A nanobody against the acidic helices of a cytochrome c5 family protein

The surface this nanobody covers, on a cytochrome c5 family protein, is built mainly from helices and the tail of the chain. It mixes acidic side chains with a hydrophobic patch of leucine, methionine and isoleucine. All structures and outcomes described here come from computation, not from experiment.

The target sequence: MTRDAIEKRIEPLGQHYVAGENGDQQQAASGDPRSGQAVYDQFCAACHTSGVMGAPKLNNESDWEPRLAQGMETVLRHAVEGYNAMPPKGTCSDCSEDEIQAAIDYMIEDI

The starting nanobody: QVQLVESGGGLVQAGGTLKLSCAASGSGSFAARAAWYRQAPGKQRELVASIYGRKFTEYADSVKGRFTISKDNAENTLYLRMNSLKPEDTAVYYCKALIRISDREYDYWGQGTQVTVSS

The two are predicted to dock like this:
Amino acid sequence: MTRDAIEKRIEPLGQHYVAGENGDQQQAASGDPRSGQAVYDQFCAACHTSGVMGAPKLNNESDWEPRLAQGMETVLRHAVEGYNAMPPKGTCSDCSEDEIQAAIDYMIEDI
Amino acid sequence: QVQLVESGGGLVQAGGTLKLSCAASGSGSFAARAAWYRQAPGKQRELVASIYGRKFTEYADSVKGRFTISKDNAENTLYLRMNSLKPEDTAVYYCKALIRISDREYDYWGQGTQVTVSS
Repeated sequence: MTRDAIEKRIEPLGQHYVAGENGDQQQAASGDPRSGQAVYDQFCAACHTSGVMGAPKLNNESDWEPRLAQGMETVLRHAVEGYNAMPPKGTCSDCSEDEIQAAIDYMIEDI
Repeated sequence: QVQLVESGGGLVQAGGTLKLSCAASGSGSFAARAAWYRQAPGKQRELVASIYGRKFTEYADSVKGRFTISKDNAENTLYLRMNSLKPEDTAVYYCKALIRISDREYDYWGQGTQVTVSS
């Protein structure tokens, strides 16, 4: 994990880092983190539901297999920084890394 | 409140078999990813095996062909079957899993179970 994520996750109670309670955001004003599904539906579905430009499709084992073989850390880094046709954070500029991880988790839940 | 509880560790002779279990206590269930790690004395914790989704698995090269990770969603338990054990497999084994509680998911670590393989 990144140096920030390591510090934020030092308490092992299973809580995810959330975007700030009153930080600048596109839509949310609350302190609650967005679910992986909410992030997916708003920012990822346009490409990942149908596999546009090589995006691995939601819950598609054959699409996700080569990505997961590189390691989850690599998958997350590519999603956060952008990779090939995928823009950084899927254009969700105010998503935390934990929210991006949650969207990935949503996409692979049934493979 | 959820706790991951490992069991199945112990002392075994080289060539032997152990099956580790990691059960989620409370109302949580295993979600999109779970894994086993191990830490030998004086060494860094290392990933041993991962399971994603229902059945997609990855293994460290040092354990491929000998270890099998599996998950039983009905029993809410993660397993590691370890065959052909070697002294080099001696370590504390930890499970790590994404656990769903109601509508939220959280990462948890277990407290570890000792595996000792004698020659």

In the starting model, the binder's CDR2 loop covers the hydrophobic patch with Tyr52 and Phe56. Binder Arg33 in CDR1, and Arg100 and Arg104 in CDR3, form salt bridges with target Asp105, Glu109 and Asp32, respectively. Numbering runs sequentially along each chain, not by an antibody scheme. Each mutant is made from, and compared with, the parent sequence, meaning the best nanobody so far.

R100G performs on a par with the parent sequence in silico and is not kept. Glycine gives up the salt bridge to target Glu109 and the binder repositions, which suggests that this charge pair is dispensable.

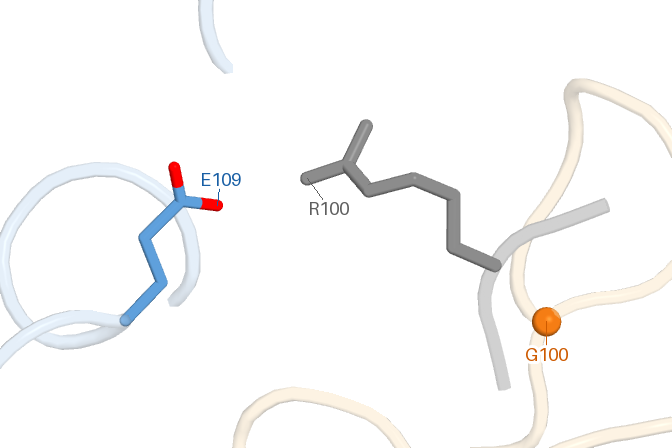
R100G beside target Glu109, with the old side chain in gray, the new residue in orange and the target in blue. These views use one predicted model apiece and draw its polar contacts as dashes; some don't hold up in repeat predictions, and the text doesn't count them.

F56Y+E105L+Y106E underperforms in silico. In the parent, binder Phe56 rests against target Glu65, Leu68 and Ile111, while in CDR3, Glu105 sits near the like charges of target Asp105 and Glu109, and Tyr106 grazes target Gly14 to His16. The mutant cannot be placed reliably, so its contacts offer no explanation.

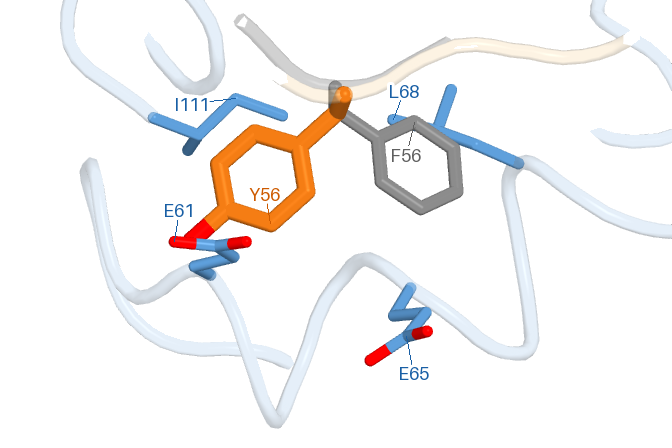
F56Y, overlaid on the parent's pose, with target Glu61, Glu65, Leu68 and Ile111.

F56Q+L98M+R100I underperforms by a wide margin in silico. It makes position 56 polar, alters the CDR3 leucine lying against target Asp105 and removes the arginine paired with target Glu109. No dependable binding mode emerges. Lost hydrophobic cover at 56 is one plausible cause.

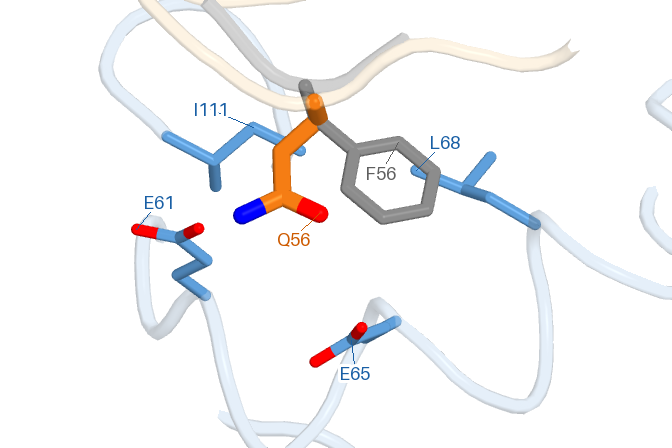
F56Q, overlaid on the parent's pose, near target Glu65, Leu68 and Ile111.

The single mutation D107Y underperforms in silico. This CDR3 position trades a glancing contact with target His16 for one with Val18, and the binder moves. Its Arg33 gains a hydrogen bond to target Gln101, among other new contacts, but its Tyr52 leaves target Leu68 and its Glu58 slides from target Ala69 to Gly71. The cost may lie in unseating CDR2.

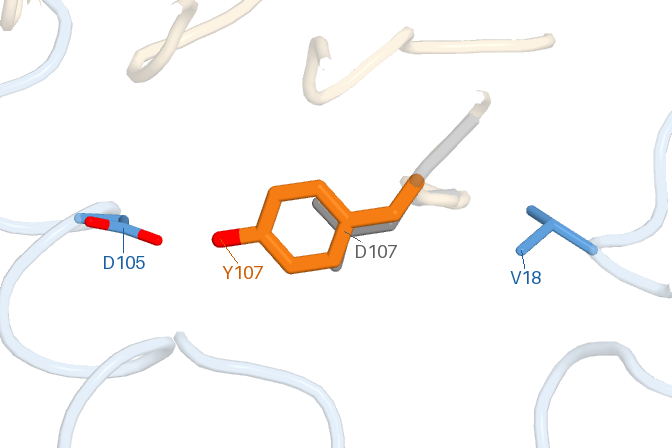
D107Y with target Val18 and Asp105, the parent overlaid on the new pose.

In silico, R54K+R104F+D107F also underperforms. In CDR2, Lys54 keeps the arginine's backbone hydrogen bond to target Ile111 but not its bond to the Asp110 backbone. Binder Phe104 only brushes target Pro33 and Ser35 in place of the Asp32 salt bridge, and Phe107 finds no lasting partner. As the binder resettles, its Tyr52 loses target Leu68 and Ile108, again hinting at poorer cover of the patch.

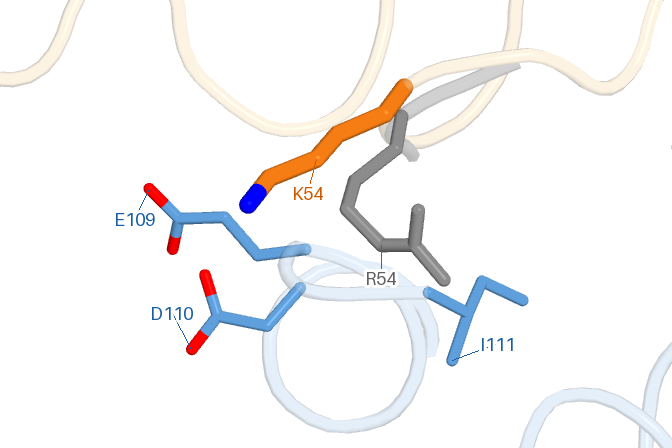
R54K with target Glu109, Asp110 and Ile111, the parent overlaid on the new pose.

A32K+Y106F+D107E heavily underperforms in silico and yields no trustworthy complex. The CDR3 mutations are conservative and peripheral, whereas Ala32 in CDR1 sits against target Asp105 and Glu109. Lysine complements their charge, but may be too long for the space.

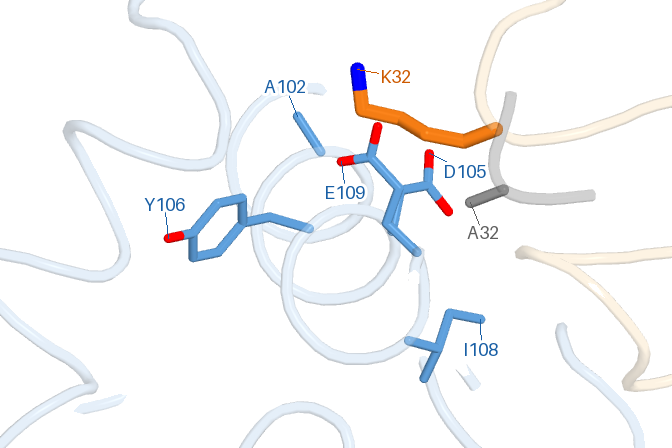
A32K among target Ala102, Asp105, Tyr106, Ile108 and Glu109.

With Y108F, the design roughly matches the parent sequence in silico, and the parent stays. This CDR3 tyrosine only skims target Leu13, and phenylalanine makes no consistent contact in the adjusted pose, so the hydroxyl appears to matter little.

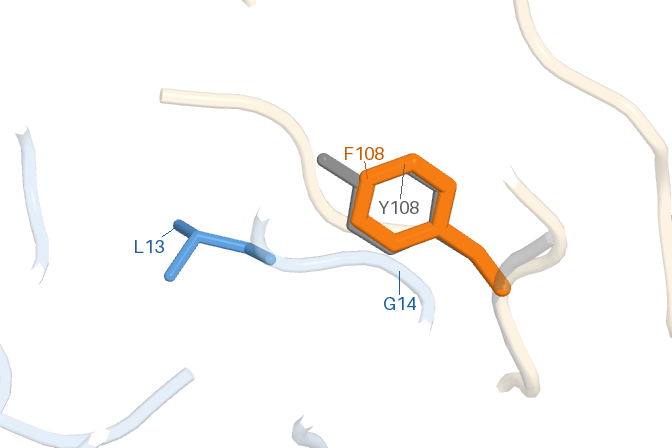
Y108F with target Leu13 and Gly14, the parent overlaid on the new pose.

R100T comes out about level in silico and is not adopted. The salt bridge to target Glu109 disappears, the binder moves, and threonine picks up no stable partner. As with glycine, the loss seems cheap, perhaps because water competes well for these charges.

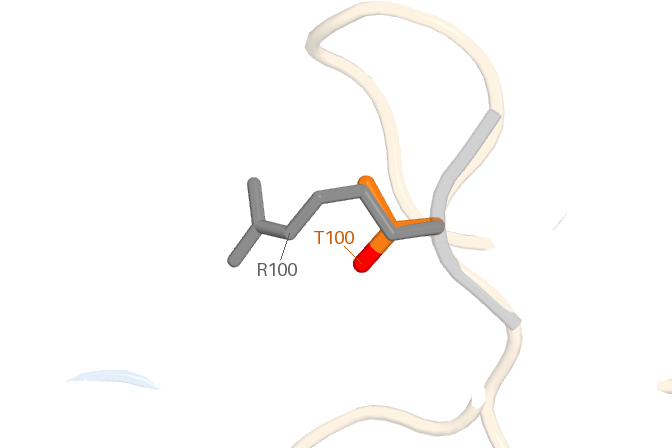
R100T, with the parent overlaid on the new pose and no target residue near enough to draw.

A32I+Y52F+Y106F underperforms severely in silico. Binder Tyr52 normally lies across target Leu68, Met72 and Ile108. Here it loses its hydroxyl, as does binder Tyr106, while a branched side chain replaces the alanine facing target Asp105 and Glu109. Crowding at 32 is again possible, but without a credible pose the cause stays open.

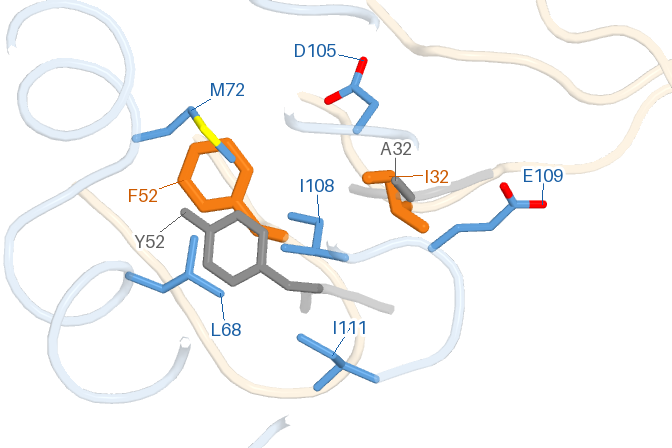
Y52F and A32I with target Leu68, Met72, Asp105, Ile108 and Glu109.

R33Y+G53W+R104V likewise underperforms greatly in silico, leaving the binder's placement uncertain. It removes the arginines that pair with target Asp105 and Asp32, and puts tryptophan in CDR2 where Gly53 lightly meets target Ile108, Glu109 and Ile111. Either lost charge pairing or added bulk could be responsible.

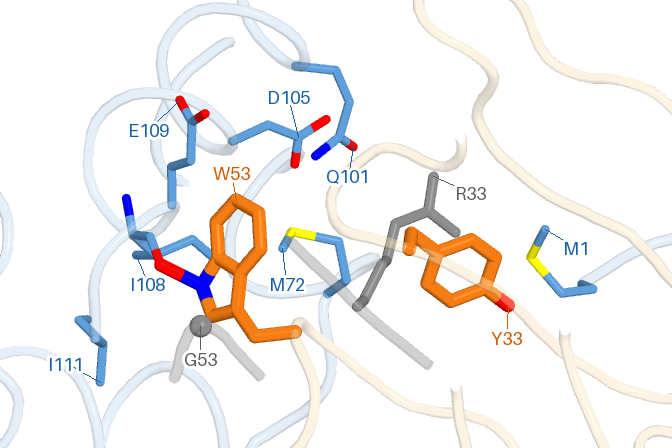
G53W and R33Y with target Met72, Gln101, Asp105, Ile108, Glu109 and Ile111.

The mutant R54K+F56N+D107V underperforms in silico. It replaces the arginine that bonds to the target's tail, the ring over target Leu68 and Ile111, and the aspartate near target His16. Small, polar asparagine seems a poor match for that hydrophobic surface, though no reliable model is available to confirm it.

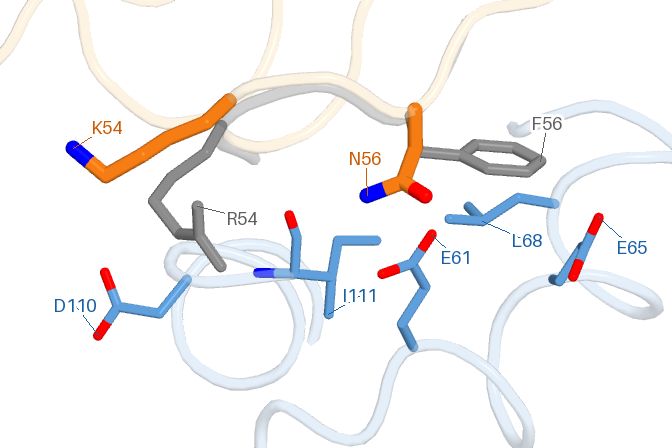
F56N and R54K, overlaid on the parent's pose, with target Glu65, Leu68, Asp110 and Ile111.

G53R+Y106G+Y108Q underperforms sharply in silico, with no well-defined complex. Both CDR3 tyrosines make only marginal contact around target Leu13 to His16, although they may help shape their loop. Arginine at 53 would suit the nearby target Glu109 in charge, but may not fit where glycine does.

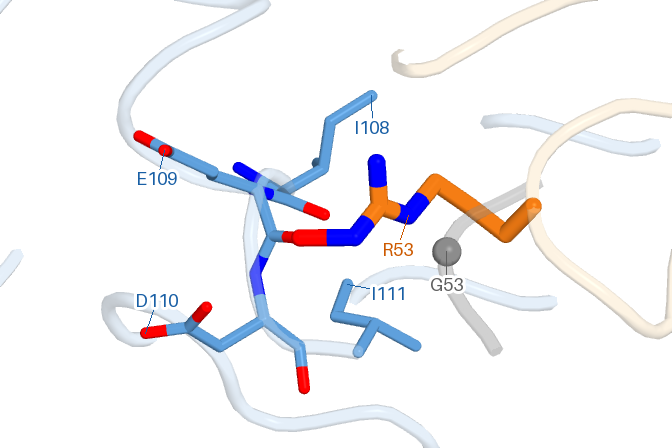
G53R beside target Ile108, Glu109, Asp110 and Ile111.

In silico, G53P+R100H+R104K underperforms by a long way. The arginines paired with target Glu109 and Asp32 both change, and the binder finds no convincing position. Since position 100 tolerates other residues and lysine preserves the charge at 104, suspicion falls on proline, which restricts the backbone where glycine leaves it free.

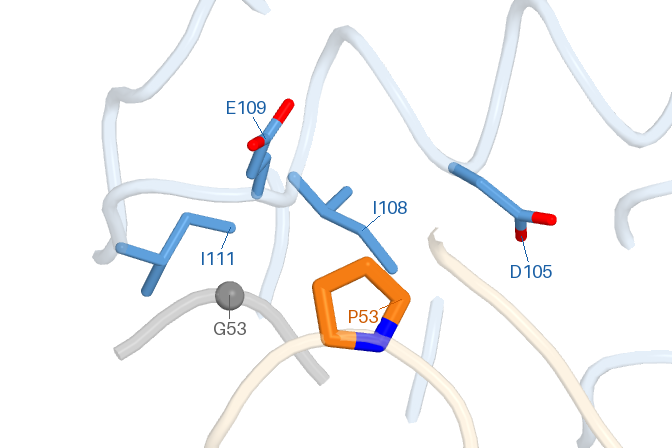
G53P beside target Asp105, Ile108, Glu109 and Ile111.

R33K alone underperforms in silico. Binder Arg33 leans on target Gln101 and forms a salt bridge with Asp105, and with lysine the complex can no longer be modelled with confidence. Positive charge is apparently not enough: arginine's flat guanidinium group offers reach and hydrogen-bonding geometry that lysine lacks.

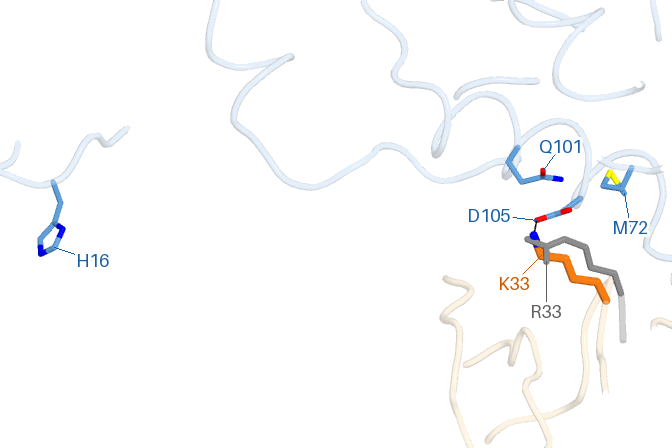
R33K with target His16, Met72, Gln101 and Asp105.

F56Y on its own outperforms the parent sequence in silico and takes its place. Tyrosine retains the contacts with target Glu65, Leu68 and Ile111 and extends to Glu61. A ring with a polar tip plausibly suits this border between hydrophobic and acidic surface. The result also suggests that F56Y+E105L+Y106E suffers from its CDR3 mutations, or from the combination.

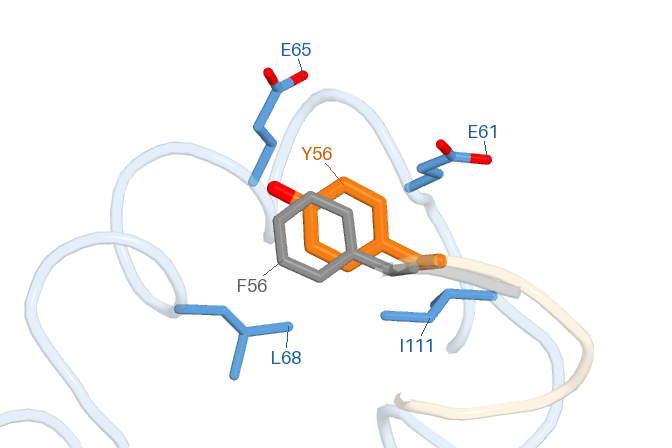
F56Y with target Glu61, Glu65, Leu68 and Ile111.

Y56L+E58I+E105D outperforms that new parent in silico, and all three mutations carry forward. Binder Leu56 holds on to target Glu61, Glu65 and Ile111 but releases Leu68. Nearby in CDR2, Ile58 keeps the contact with target Ala69 while removing a negative charge close to target Glu65. The binder's new Asp105, shorter than glutamate, no longer stays near target Asp105 and Glu109. The binder also shifts, and its Tyr52 gives up a contact that it has with target Ile111 in the parent. Reduced charge repulsion is a reasonable reading, although no single mutation can be credited.

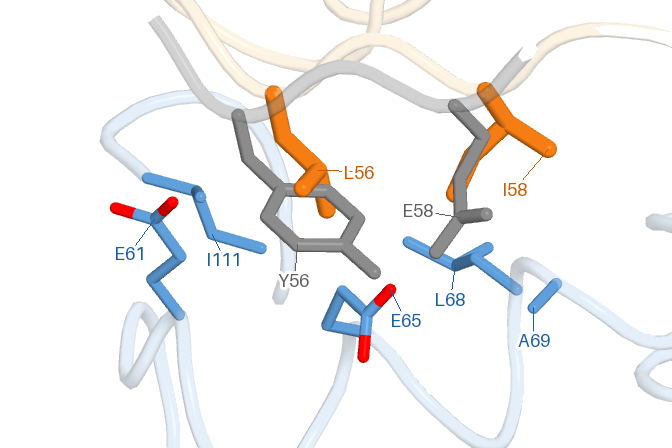
Y56L and E58I with target Glu61, Glu65, Leu68, Ala69 and Ile111.

G53L+L56I+Y106F drastically underperforms the updated parent in silico and cannot be positioned with any certainty. Binder Tyr106 has no regular partner in this parent, and isoleucine reshapes the side chain facing target Glu61, Glu65 and Ile111. Every mutant that replaces binder Gly53 fares very poorly, which points to that position without isolating it.

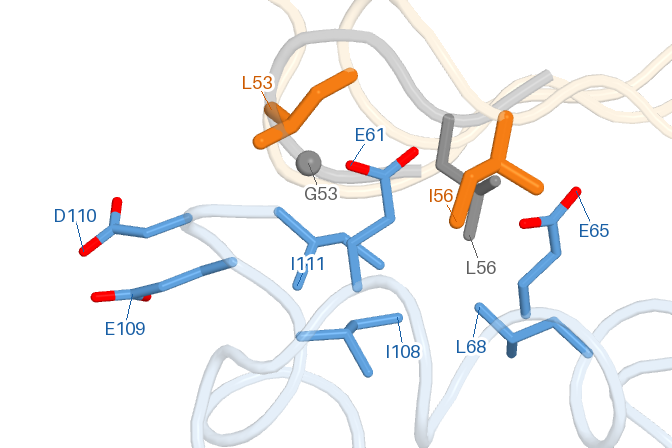
L56I and G53L with target Glu61, Glu65, Leu68, Ile108, Glu109 and Ile111.

With Y52L, the design underperforms in silico. Tyrosine spans target Leu68, Met72 and Ile108, whereas leucine reaches only Leu68. The binder readjusts, bringing its Arg33 against target Met72 and its Arg54 against target Asp110, but this does not compensate. The patch seems to need the breadth of a ring.

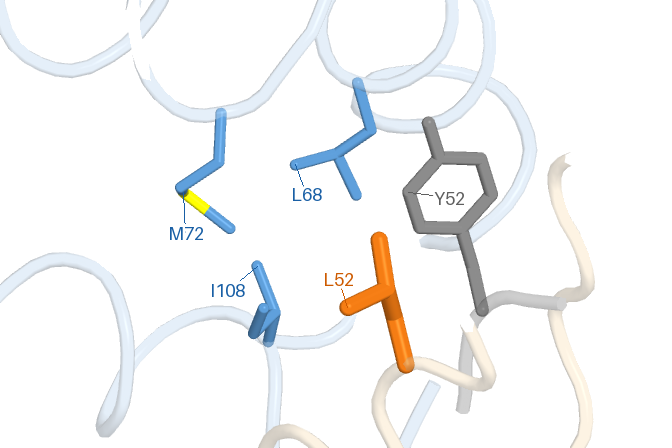
Y52L with target Leu68, Met72 and Ile108.

R33K+L56F+L98F underperforms substantially in silico, and no reliable arrangement is found. Lysine at 33 is already unfavorable alone, and phenylalanine at 98 adds bulk beside the same target residue, Asp105. Position 56 simply regains its starting ring, so disruption around that aspartate is the likelier explanation for so large a drop.

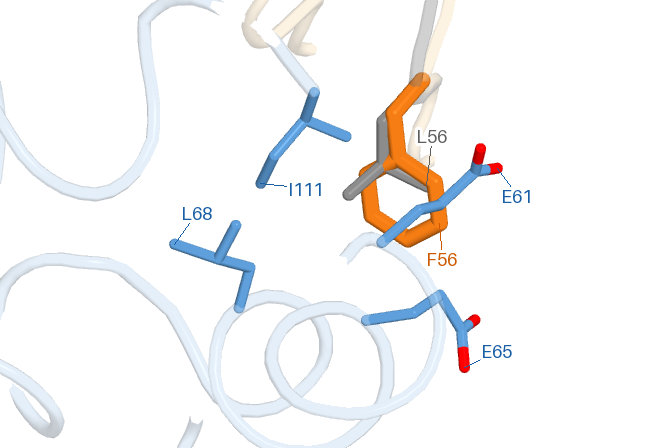
L56F, overlaid on the parent's pose, with target Glu61, Glu65, Leu68 and Ile111.

The best design overall comes from Y56L+E58I+E105D and differs from the start by F56L+E58I+E105D. It far outperforms the starting nanobody in silico, although confidence in its predicted interface is only moderate.

Its sequence: QVQLVESGGGLVQAGGTLKLSCAASGSGSFAARAAWYRQAPGKQRELVASIYGRKLTIYADSVKGRFTISKDNAENTLYLRMNSLKPEDTAVYYCKALIRISDRDYDYWGQGTQVTVSS

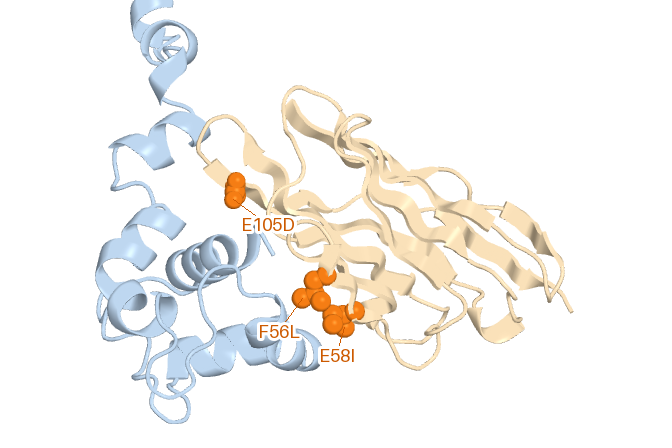
The whole final complex, with the target in pale blue, the binder in pale orange and side chains that differ from the start as orange spheres.

Against this target, the predictions favor an interface carried by binder Arg33, paired with target Asp105, and binder Tyr52, spread over target Leu68, Met72 and Ile108. Binder Leu98 also meets target Asp105, and binder Arg54 holds target Ile111 backbone to backbone. Position 56 does well with tyrosine, or with leucine alongside Ile58 and Asp105, a combination that draws the binder's negative charge away from the target's acids. Binder positions 100 and 108 tolerate the single mutations tried.

The predictions argue against lysine at 33, leucine at 52 and tyrosine at 107. On weaker evidence, drawn only from combined mutations, they also favor keeping Ala32 small, leaving Gly53 and Arg104 in place, and avoiding glutamine or asparagine at 56.